The starting design is a 125-residue nanobody that sits against its target, a KilA-N DNA-binding domain-containing protein from Spiribacter, through its CDR2 and CDR3 loops.

Target sequence: MSNPGERPLDYRGQAVVTLRQIDRHNGAAKGTAFRAFKHADIPLVEGRDFFVVPLDRPSDPATESLLLRARQTNAVYSSSRALILLTRHAYARLAAAANLSPL

Starting nanobody: EVQLVESGGGVVQPGGSLRLSCAASGFTFSKYNLYWYRQAAGIERELIAAISIKGRTVYVDSVKGRFTISRDNSENTMYLQMNSLRAEDTGLYYCARASEATSGLVISRASVGSWGQGTLVTVSS

Structure prediction before any mutation:
Amino acid sequence: MSNPGERPLDYRGQAVVTLRQIDRHNGAAKGTAFRAFKHADIPLVEGRDFFVVPLDRPSDPATESLLLRARQTNAVYSSSRALILLTRHAYARLAAAANLSPL
Amino acid sequence: EVQLVESGGGVVQPGGSLRLSCAASGFTFSKYNLYWYRQAAGIERELIAAISIKGRTVYVDSVKGRFTISRDNSENTMYLQMNSLRAEDTGLYYCARASEATSGLVISRASVGSWGQGTLVTVSS
Repeated sequence: MSNPGERPLDYRGQAVVTLRQIDRHNGAAKGTAFRAFKHADIPLVEGRDFFVVPLDRPSDPATESLLLRARQTNAVYSSSRALILLTRHAYARLAAAANLSPL
Repeated sequence: EVQLVESGGGVVQPGGSLRLSCAASGFTFSKYNLYWYRQAAGIERELIAAISIKGRTVYVDSVKGRFTISRDNSENTMYLQMNSLRAEDTGLYYCARASEATSGLVISRASVGSWGQGTLVTVSS
């Protein structure tokens, strides 16, 4: 399922994935990963399991570098007001709970 | 109106125990995820434990194995049992409720809709 050459995103030293990357990985329609995330029957804690980066205002330079790479690799839906980044570990737990494909 | 009232804070020696209570009113208690946050001097409030409407729990690493969150929907009360207390556990402990009645347990400061006033826990010898 996962492609070894597929672009890893790095946020504060952690491998992360966006909701769009998750939807592509699962062959799923836009919004599928977001609904799974929002309604997960597992705890997901901001700052540990996921991060939220606003897209409607500037961020620090390191975060802006992540955003540039995410946009260059089409990992951000154009309609998003904020980018949700899940750690790979958090996605593994979400995938098990929501019956999504592991990375 | 939503009210969350913490109690059970106090002064305790290292290694001791305390049980905090959060009495809730003004909403359908069983429909909301609940949280304990704490605030040490000079830092932001931090999540320490959460409990979902289905009873699923989460703990931050610093309290895991020492603290137990629970809820009693028949008494509209949430609890925090704190064992093996350490000096770094000193702080103001807040009860919190999710902003929406939801089944998901996505936890962030932004998802908190209501706060209690806090109860002080001091761990010192």

In CDR3, L105 and I107 form backbone hydrogen bonds with a target loop at L44 and E46. V106 nestles among target F37, K38, L44 and F50, and S108 rests on target E46. In CDR2, R56 lies along target D41, I42 and P43, while V58 also meets that proline.

All structures and binding effects here are computed by a model, not measured in a laboratory. Numbering runs sequentially along each chain, without an antibody scheme. Each round edits the parent sequence, meaning the best nanobody so far, and residues are the nanobody's unless marked as the target's.

## Round 1

What does G104V do in CDR3?

Prediction: Binding is predicted to be much weaker. G104 only grazes target K38, H39 and A40, and with valine the nanobody cannot be placed reliably. This spot may lack room for a side chain, or need a backbone shape that glycine adopts easily. The parent keeps G104.

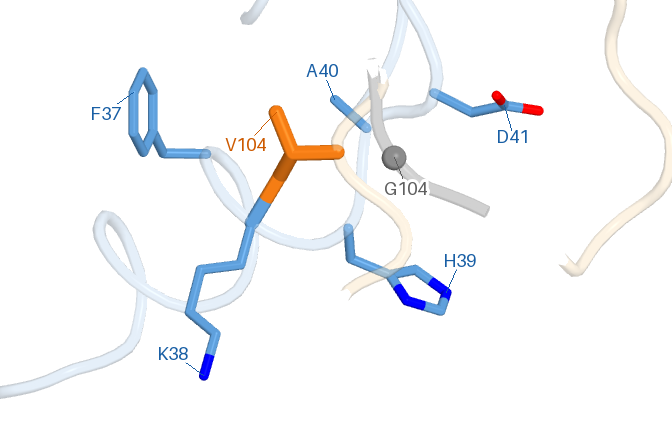
G104V beside target F37, K38, H39, A40 and D41, with the old residue gray, the new one orange and the target's residues blue. Only one of the repeated predictions is pictured each time, with dashes for its possible hydrogen bonds; the text counts only contacts that most of the models share.

## Round 2

How does R56K, exchanging positive side chains in CDR2, affect binding?

Prediction: Predicted affinity is about the same. Lysine preserves the hydrogen bond to the backbone of target D41 but gives up arginine's packing against target D41, I42 and P43, which therefore seems to add little. The edit is not kept.

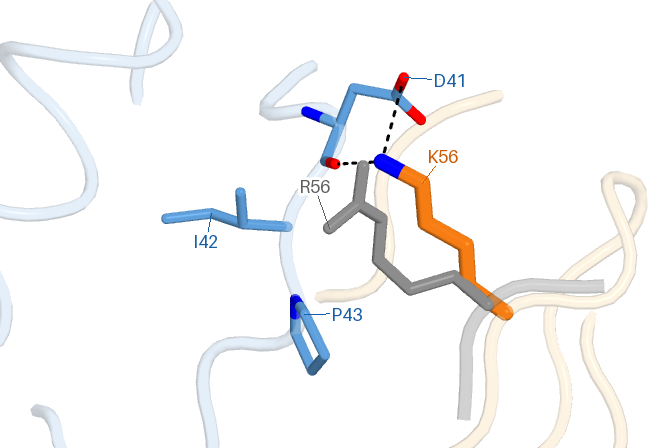
R56K with target D41, I42 and P43.

## Round 3

What follows from T57I, which makes the next CDR2 position hydrophobic?

Prediction: Predicted binding is essentially unchanged. Threonine just brushes target P43, and isoleucine finds no lasting contact, suggesting a peripheral position. T57 stays.

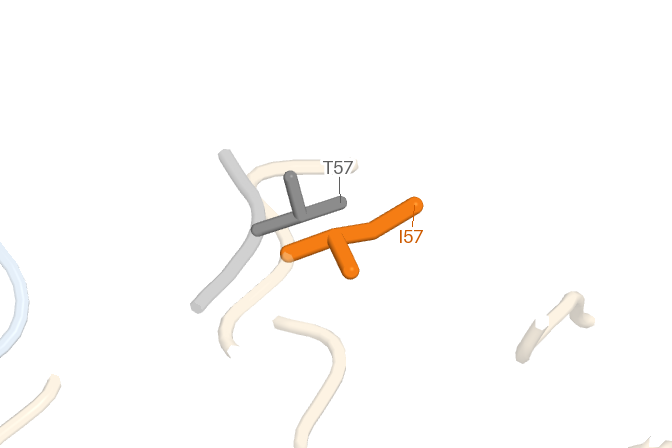
T57I, with no target residue near enough to be drawn.

## Round 4

Does removing a CDR2 charge with R56Q change anything?

Prediction: Predicted affinity holds roughly level. Like lysine, glutamine hydrogen-bonds to the backbone of target D41 without arginine's wider packing. A positive charge appears unnecessary despite the acidic neighbor, and the parent stands.

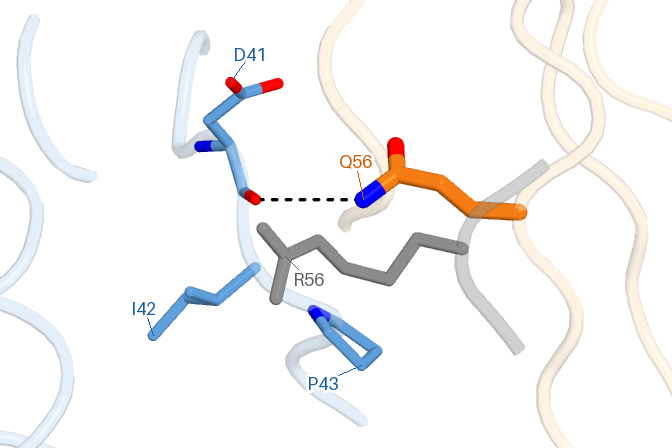
R56Q alongside target D41, I42 and P43.

## Round 5

How does the design respond to K54R in CDR2?

Prediction: There is little change in predicted binding. Lysine and arginine both only skim target D41, so the broader charged group gains no evident grip. K54 remains.

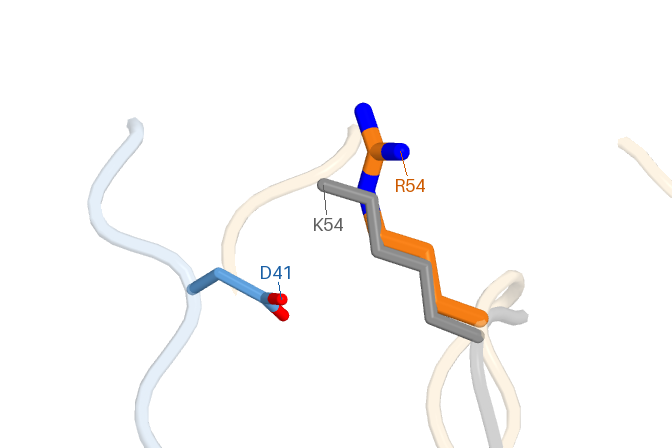
K54R near target D41.

## Round 6

What happens when R56H puts a ring in CDR2?

Prediction: Predicted affinity stays about where it was. Histidine holds neither the hydrogen bond to target D41 nor the packing along target D41 to P43. Even that bond thus looks dispensable, though the parent retains R56.

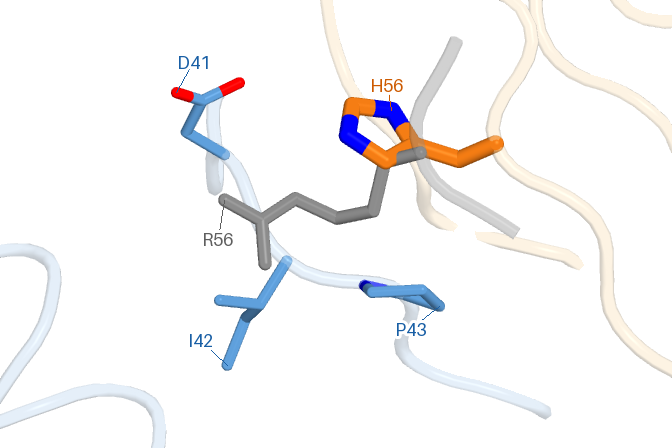
R56H with target D41, I42 and P43.

## Round 7

What is the effect of G104M/L105V in CDR3?

Prediction: Predicted affinity falls sharply. In the parent, L105 lies against target P43 and pairs its backbone with target L44, but the variant has no dependable binding arrangement. Losing glycine could be enough, given round 1, although the edits are not separated here. Both are dropped.

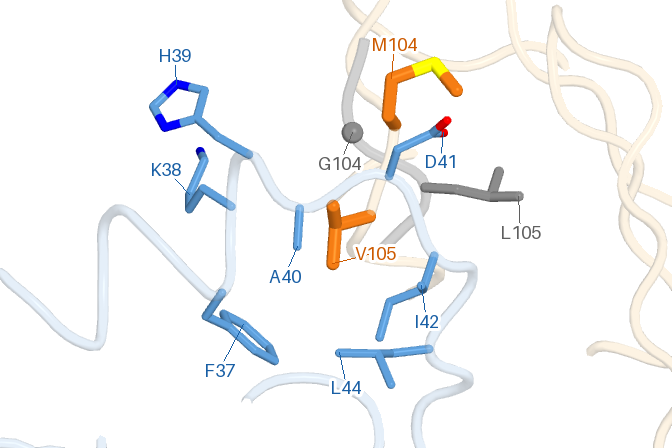
G104M/L105V among target F37, K38, H39, A40, D41, I42 and L44.

## Round 8

How does L105N, a polar residue of similar size, fare?

Prediction: Predicted binding is far weaker. Leucine's contacts with target P43 and L44 give way to an uncertain placement of the whole nanobody. Asparagine offers the same backbone groups, so the nonpolar side chain probably helps seat them. L105 is retained.

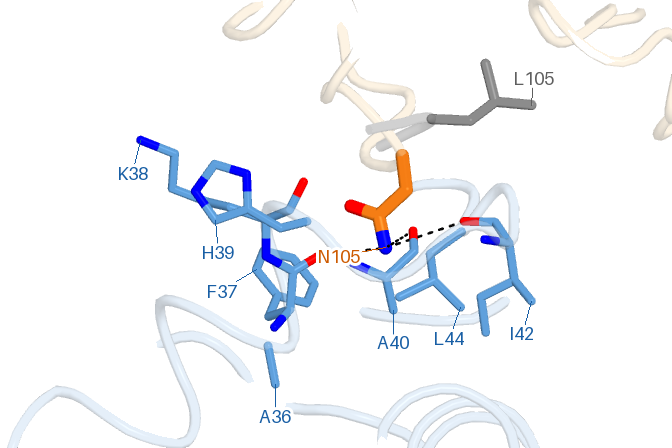
L105N with target A36, F37, K38, H39, A40, I42 and L44.

## Round 9

What comes of I107M, which swaps a branched CDR3 side chain for an unbranched one?

Prediction: Predicted affinity falls steeply. I107 covers target V45 while its backbone bonds to target L44 and E46, whereas methionine yields no reliable complex. Its flexibility may support this strand-like pairing less well. The parent keeps isoleucine.

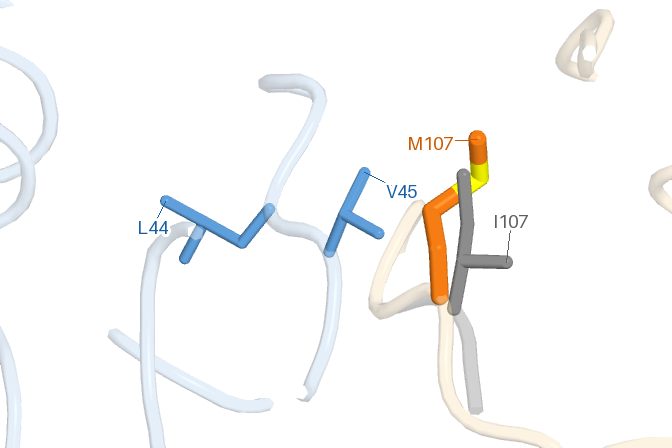
I107M beside target L44 and V45.

## Round 10

What does K54H/S108K, with an edit in each contacting loop, do?

Prediction: Predicted binding becomes much weaker. The parent's K54 hardly reaches target D41 and its S108 rests on target E46, while the variant's position is unresolved. Lysine at 108 is the likelier cause because it sits closer in, but neither edit is tested alone. Neither is kept.

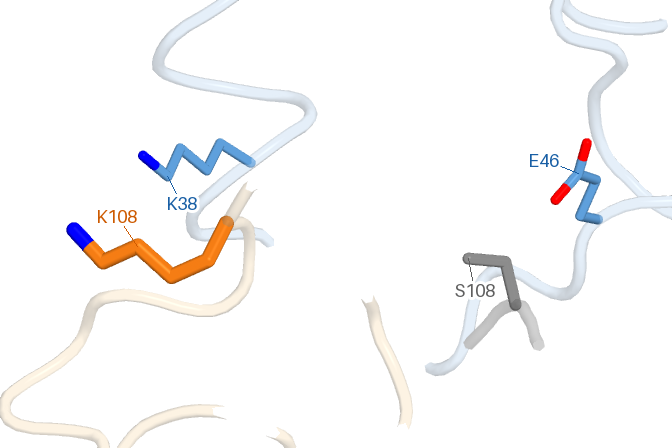
S108K overlaid on the parent's pose, with target K38 and E46.

## Round 11

How does the aromatic edit I107Y compare with the parent?

Prediction: Predicted affinity is comparable. Tyrosine preserves the backbone bonds to target L44 and E46 and touches target P43 as well as V45. V58 also reaches target V45, and L105 reaches target D41 and I42, without net benefit. Tyrosine and isoleucine both favor extended backbones, which may distinguish them from methionine. I107 stays.

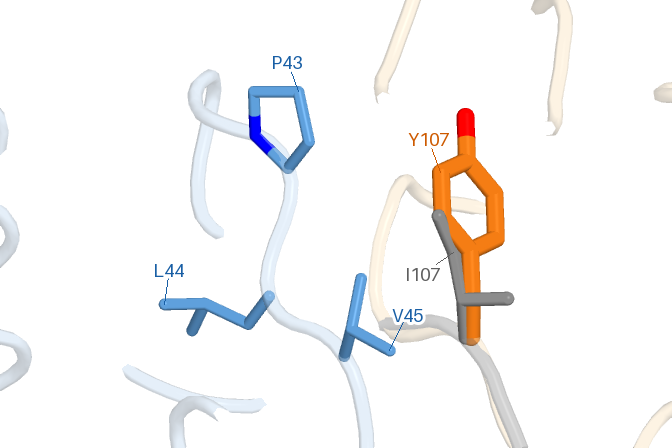
I107Y with target P43, L44 and V45.

## Round 12

What results from R56Q/S108M, spanning CDR2 and CDR3?

Prediction: Predicted binding is stronger. Where serine met only target E46, methionine extends to the ring of target F50, and R109 gains a backbone hydrogen bond to target E46. Q56 retains just a glancing contact with target D41. Since R56Q alone was neutral, methionine's hydrophobic reach probably explains the gain. Both edits enter the parent sequence.

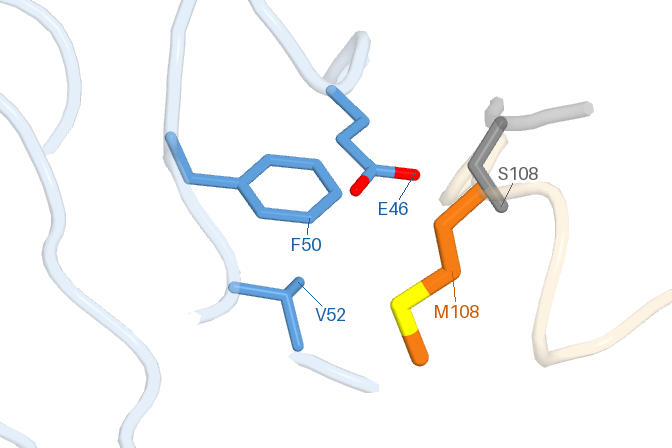
S108M with target E46, F50 and V52.

## Round 13

What happens with S111W, farther along CDR3?

Prediction: Predicted affinity rises greatly. Serine had no persistent partner, but tryptophan lies against F34, F37 and K38 on a target helix. Its broad ring plausibly suits the phenylalanines and the hydrocarbon stem of lysine. Nearby, M108 shifts from target E46 to V52, and I107 picks up target V45. W111 is carried forward.

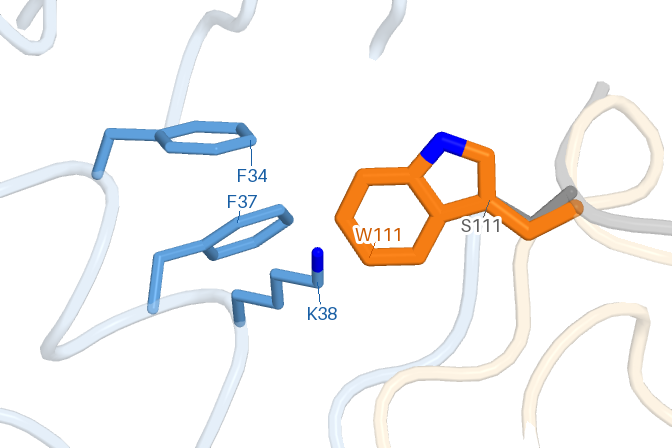
S111W beside target F34, F37 and K38.

## Round 14

How does V106T, replacing a methyl group with a hydroxyl, affect the design?

Prediction: The edit makes predicted binding stronger. Threonine keeps valine's packing against target F37, L44 and F50, loses that with target K38, and hydrogen-bonds to the backbone of target F37. L105 gains target I42, while I107 lets go of target V45. Adding a polar bond with almost no change in shape is the likely advantage. T106 joins the parent.

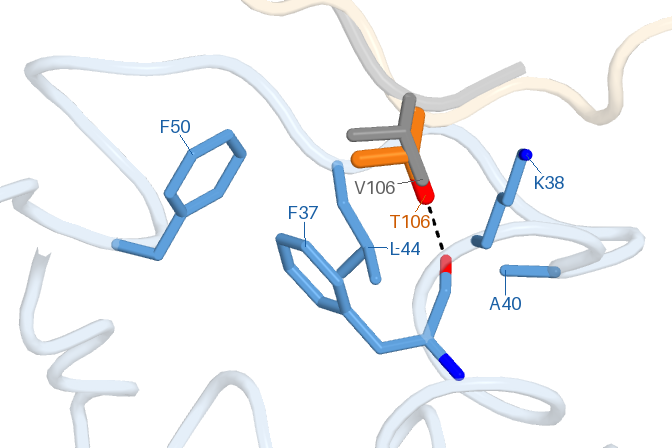
V106T among target F37, K38, A40, L44 and F50.

## Round 15

What does G104Y do in this parent sequence?

Prediction: Predicted binding is far weaker. With tyrosine replacing the glycine that skirts target K38, H39 and A40, no trustworthy complex emerges. This fits the need for space or backbone freedom inferred from valine. G104 remains.

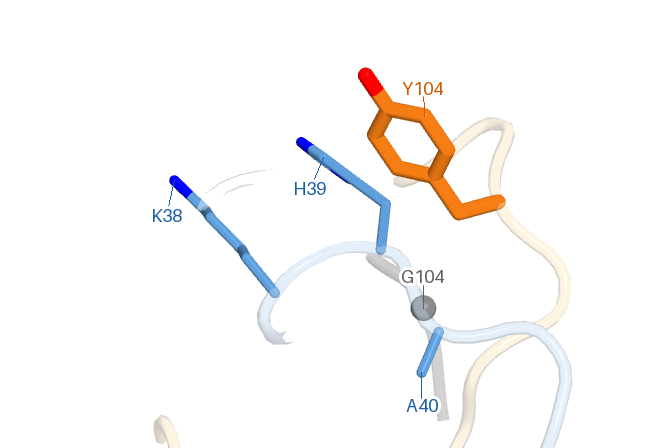
G104Y overlaid on the parent's pose, with target K38, H39 and A40.

## Round 16

What follows from T106L, a larger, nonpolar replacement?

Prediction: Predicted affinity falls a long way. Leucine still touches target F37 and F50 but loses the hydrogen bond and the contact with target L44. Although I107 regains target V45, both M108 and W111 come off target F37. Leucine seems too bulky for a space that accepts valine or threonine, and it is discarded.

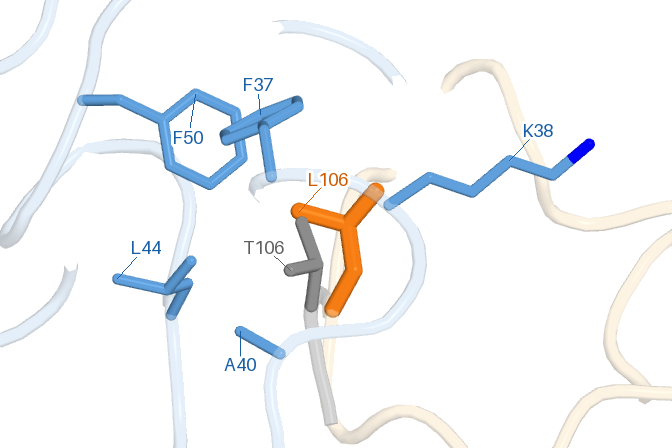
T106L with target F37, K38, A40, L44 and F50.

## Round 17

How does M108S/W111L, with smaller side chains at both CDR3 positions, fare?

Prediction: Predicted binding is weaker. In the parent, M108 contacts target F37, F50, V52 and I84, whereas serine touches target E46 and F50 and hydrogen-bonds to the glutamate. L111 keeps target K38 but misses target F34 and F37. T106 gains target K38, yet the lost hydrophobic coverage apparently outweighs the additions. Each edit's share is unknown, and neither is adopted.

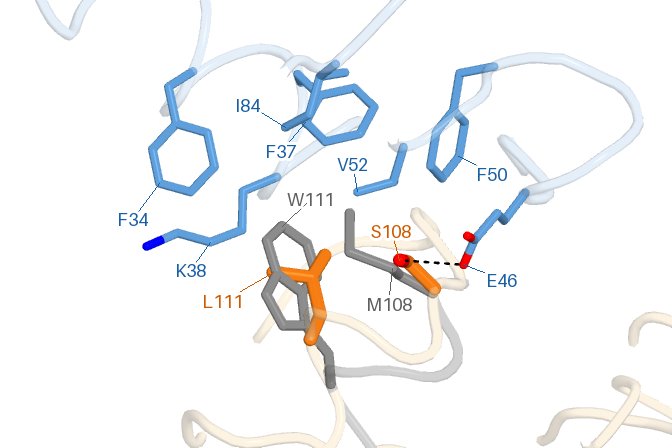
M108S/W111L with target F34, F37, K38, E46, F50, V52 and I84.

## Round 18

What is the effect of L105D, which adds a negative charge to CDR3?

Prediction: Predicted affinity falls heavily. L105 lies across target D41, I42 and P43, with backbone bonds to target A40 and L44, but the aspartate variant cannot be positioned with confidence. As with asparagine, lost nonpolar packing is a likely cause, perhaps compounded by repulsion from target D41. The parent is unchanged.

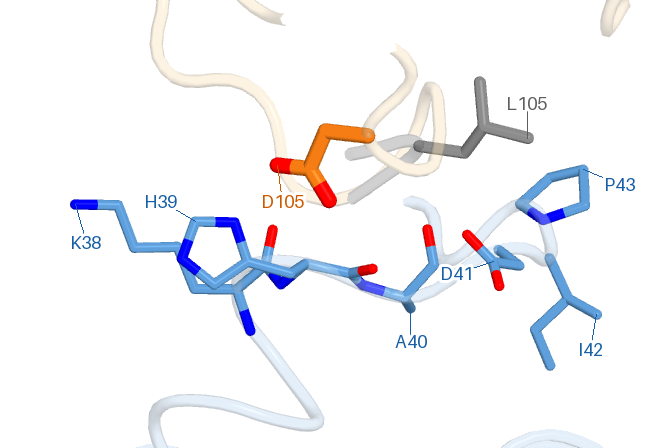
L105D overlaid on the parent's pose, with target K38, H39, A40, D41, I42 and P43.

## What this target wants from a binder

The best design carries R56Q/V106T/S108M/S111W, and its predicted binding is much stronger than that of the start.

Final sequence: EVQLVESGGGVVQPGGSLRLSCAASGFTFSKYNLYWYRQAAGIERELIAAISIKGQTVYVDSVKGRFTISRDNSENTMYLQMNSLRAEDTGLYYCARASEATSGLTIMRAWVGSWGQGTLVTVSS

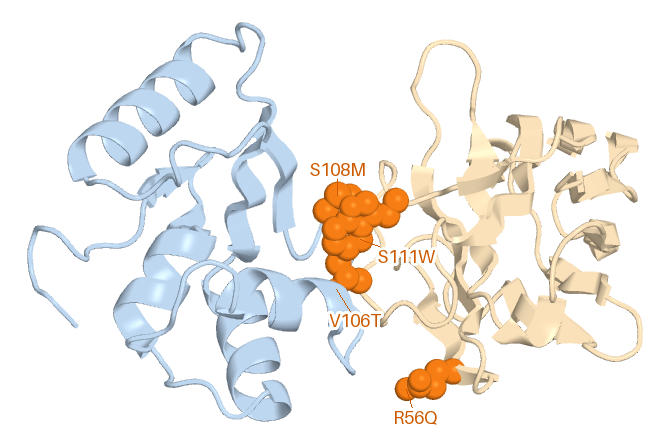
The final complex, with the target pale blue, the nanobody pale orange and side chains that differ from the start as orange spheres.

The predictions favor a CDR3 whose backbone, at positions 105, 107 and 109, bonds to the target loop at A40, L44 and E46. That stretch does best with glycine at 104, leucine at 105, the compact hydrogen-bond donor threonine at 106, and isoleucine or tyrosine at 107.

They also favor hydrophobic cover next to it: methionine at 108 over target F37, F50, V52 and I84, and tryptophan at 111 against target F34, F37 and K38. Around this core, E100 forms a salt bridge with target K38, V58 meets target P43 and framework L47 meets target V45, though no edit tests their importance. CDR2 positions 54, 56 and 57 appear indifferent to the single edits tried.

The predictions argue against adding bulk at 104, a polar or acidic residue at 105, leucine at 106, methionine at 107, shrinking 108 and 111 together and, less certainly, lysine at 108.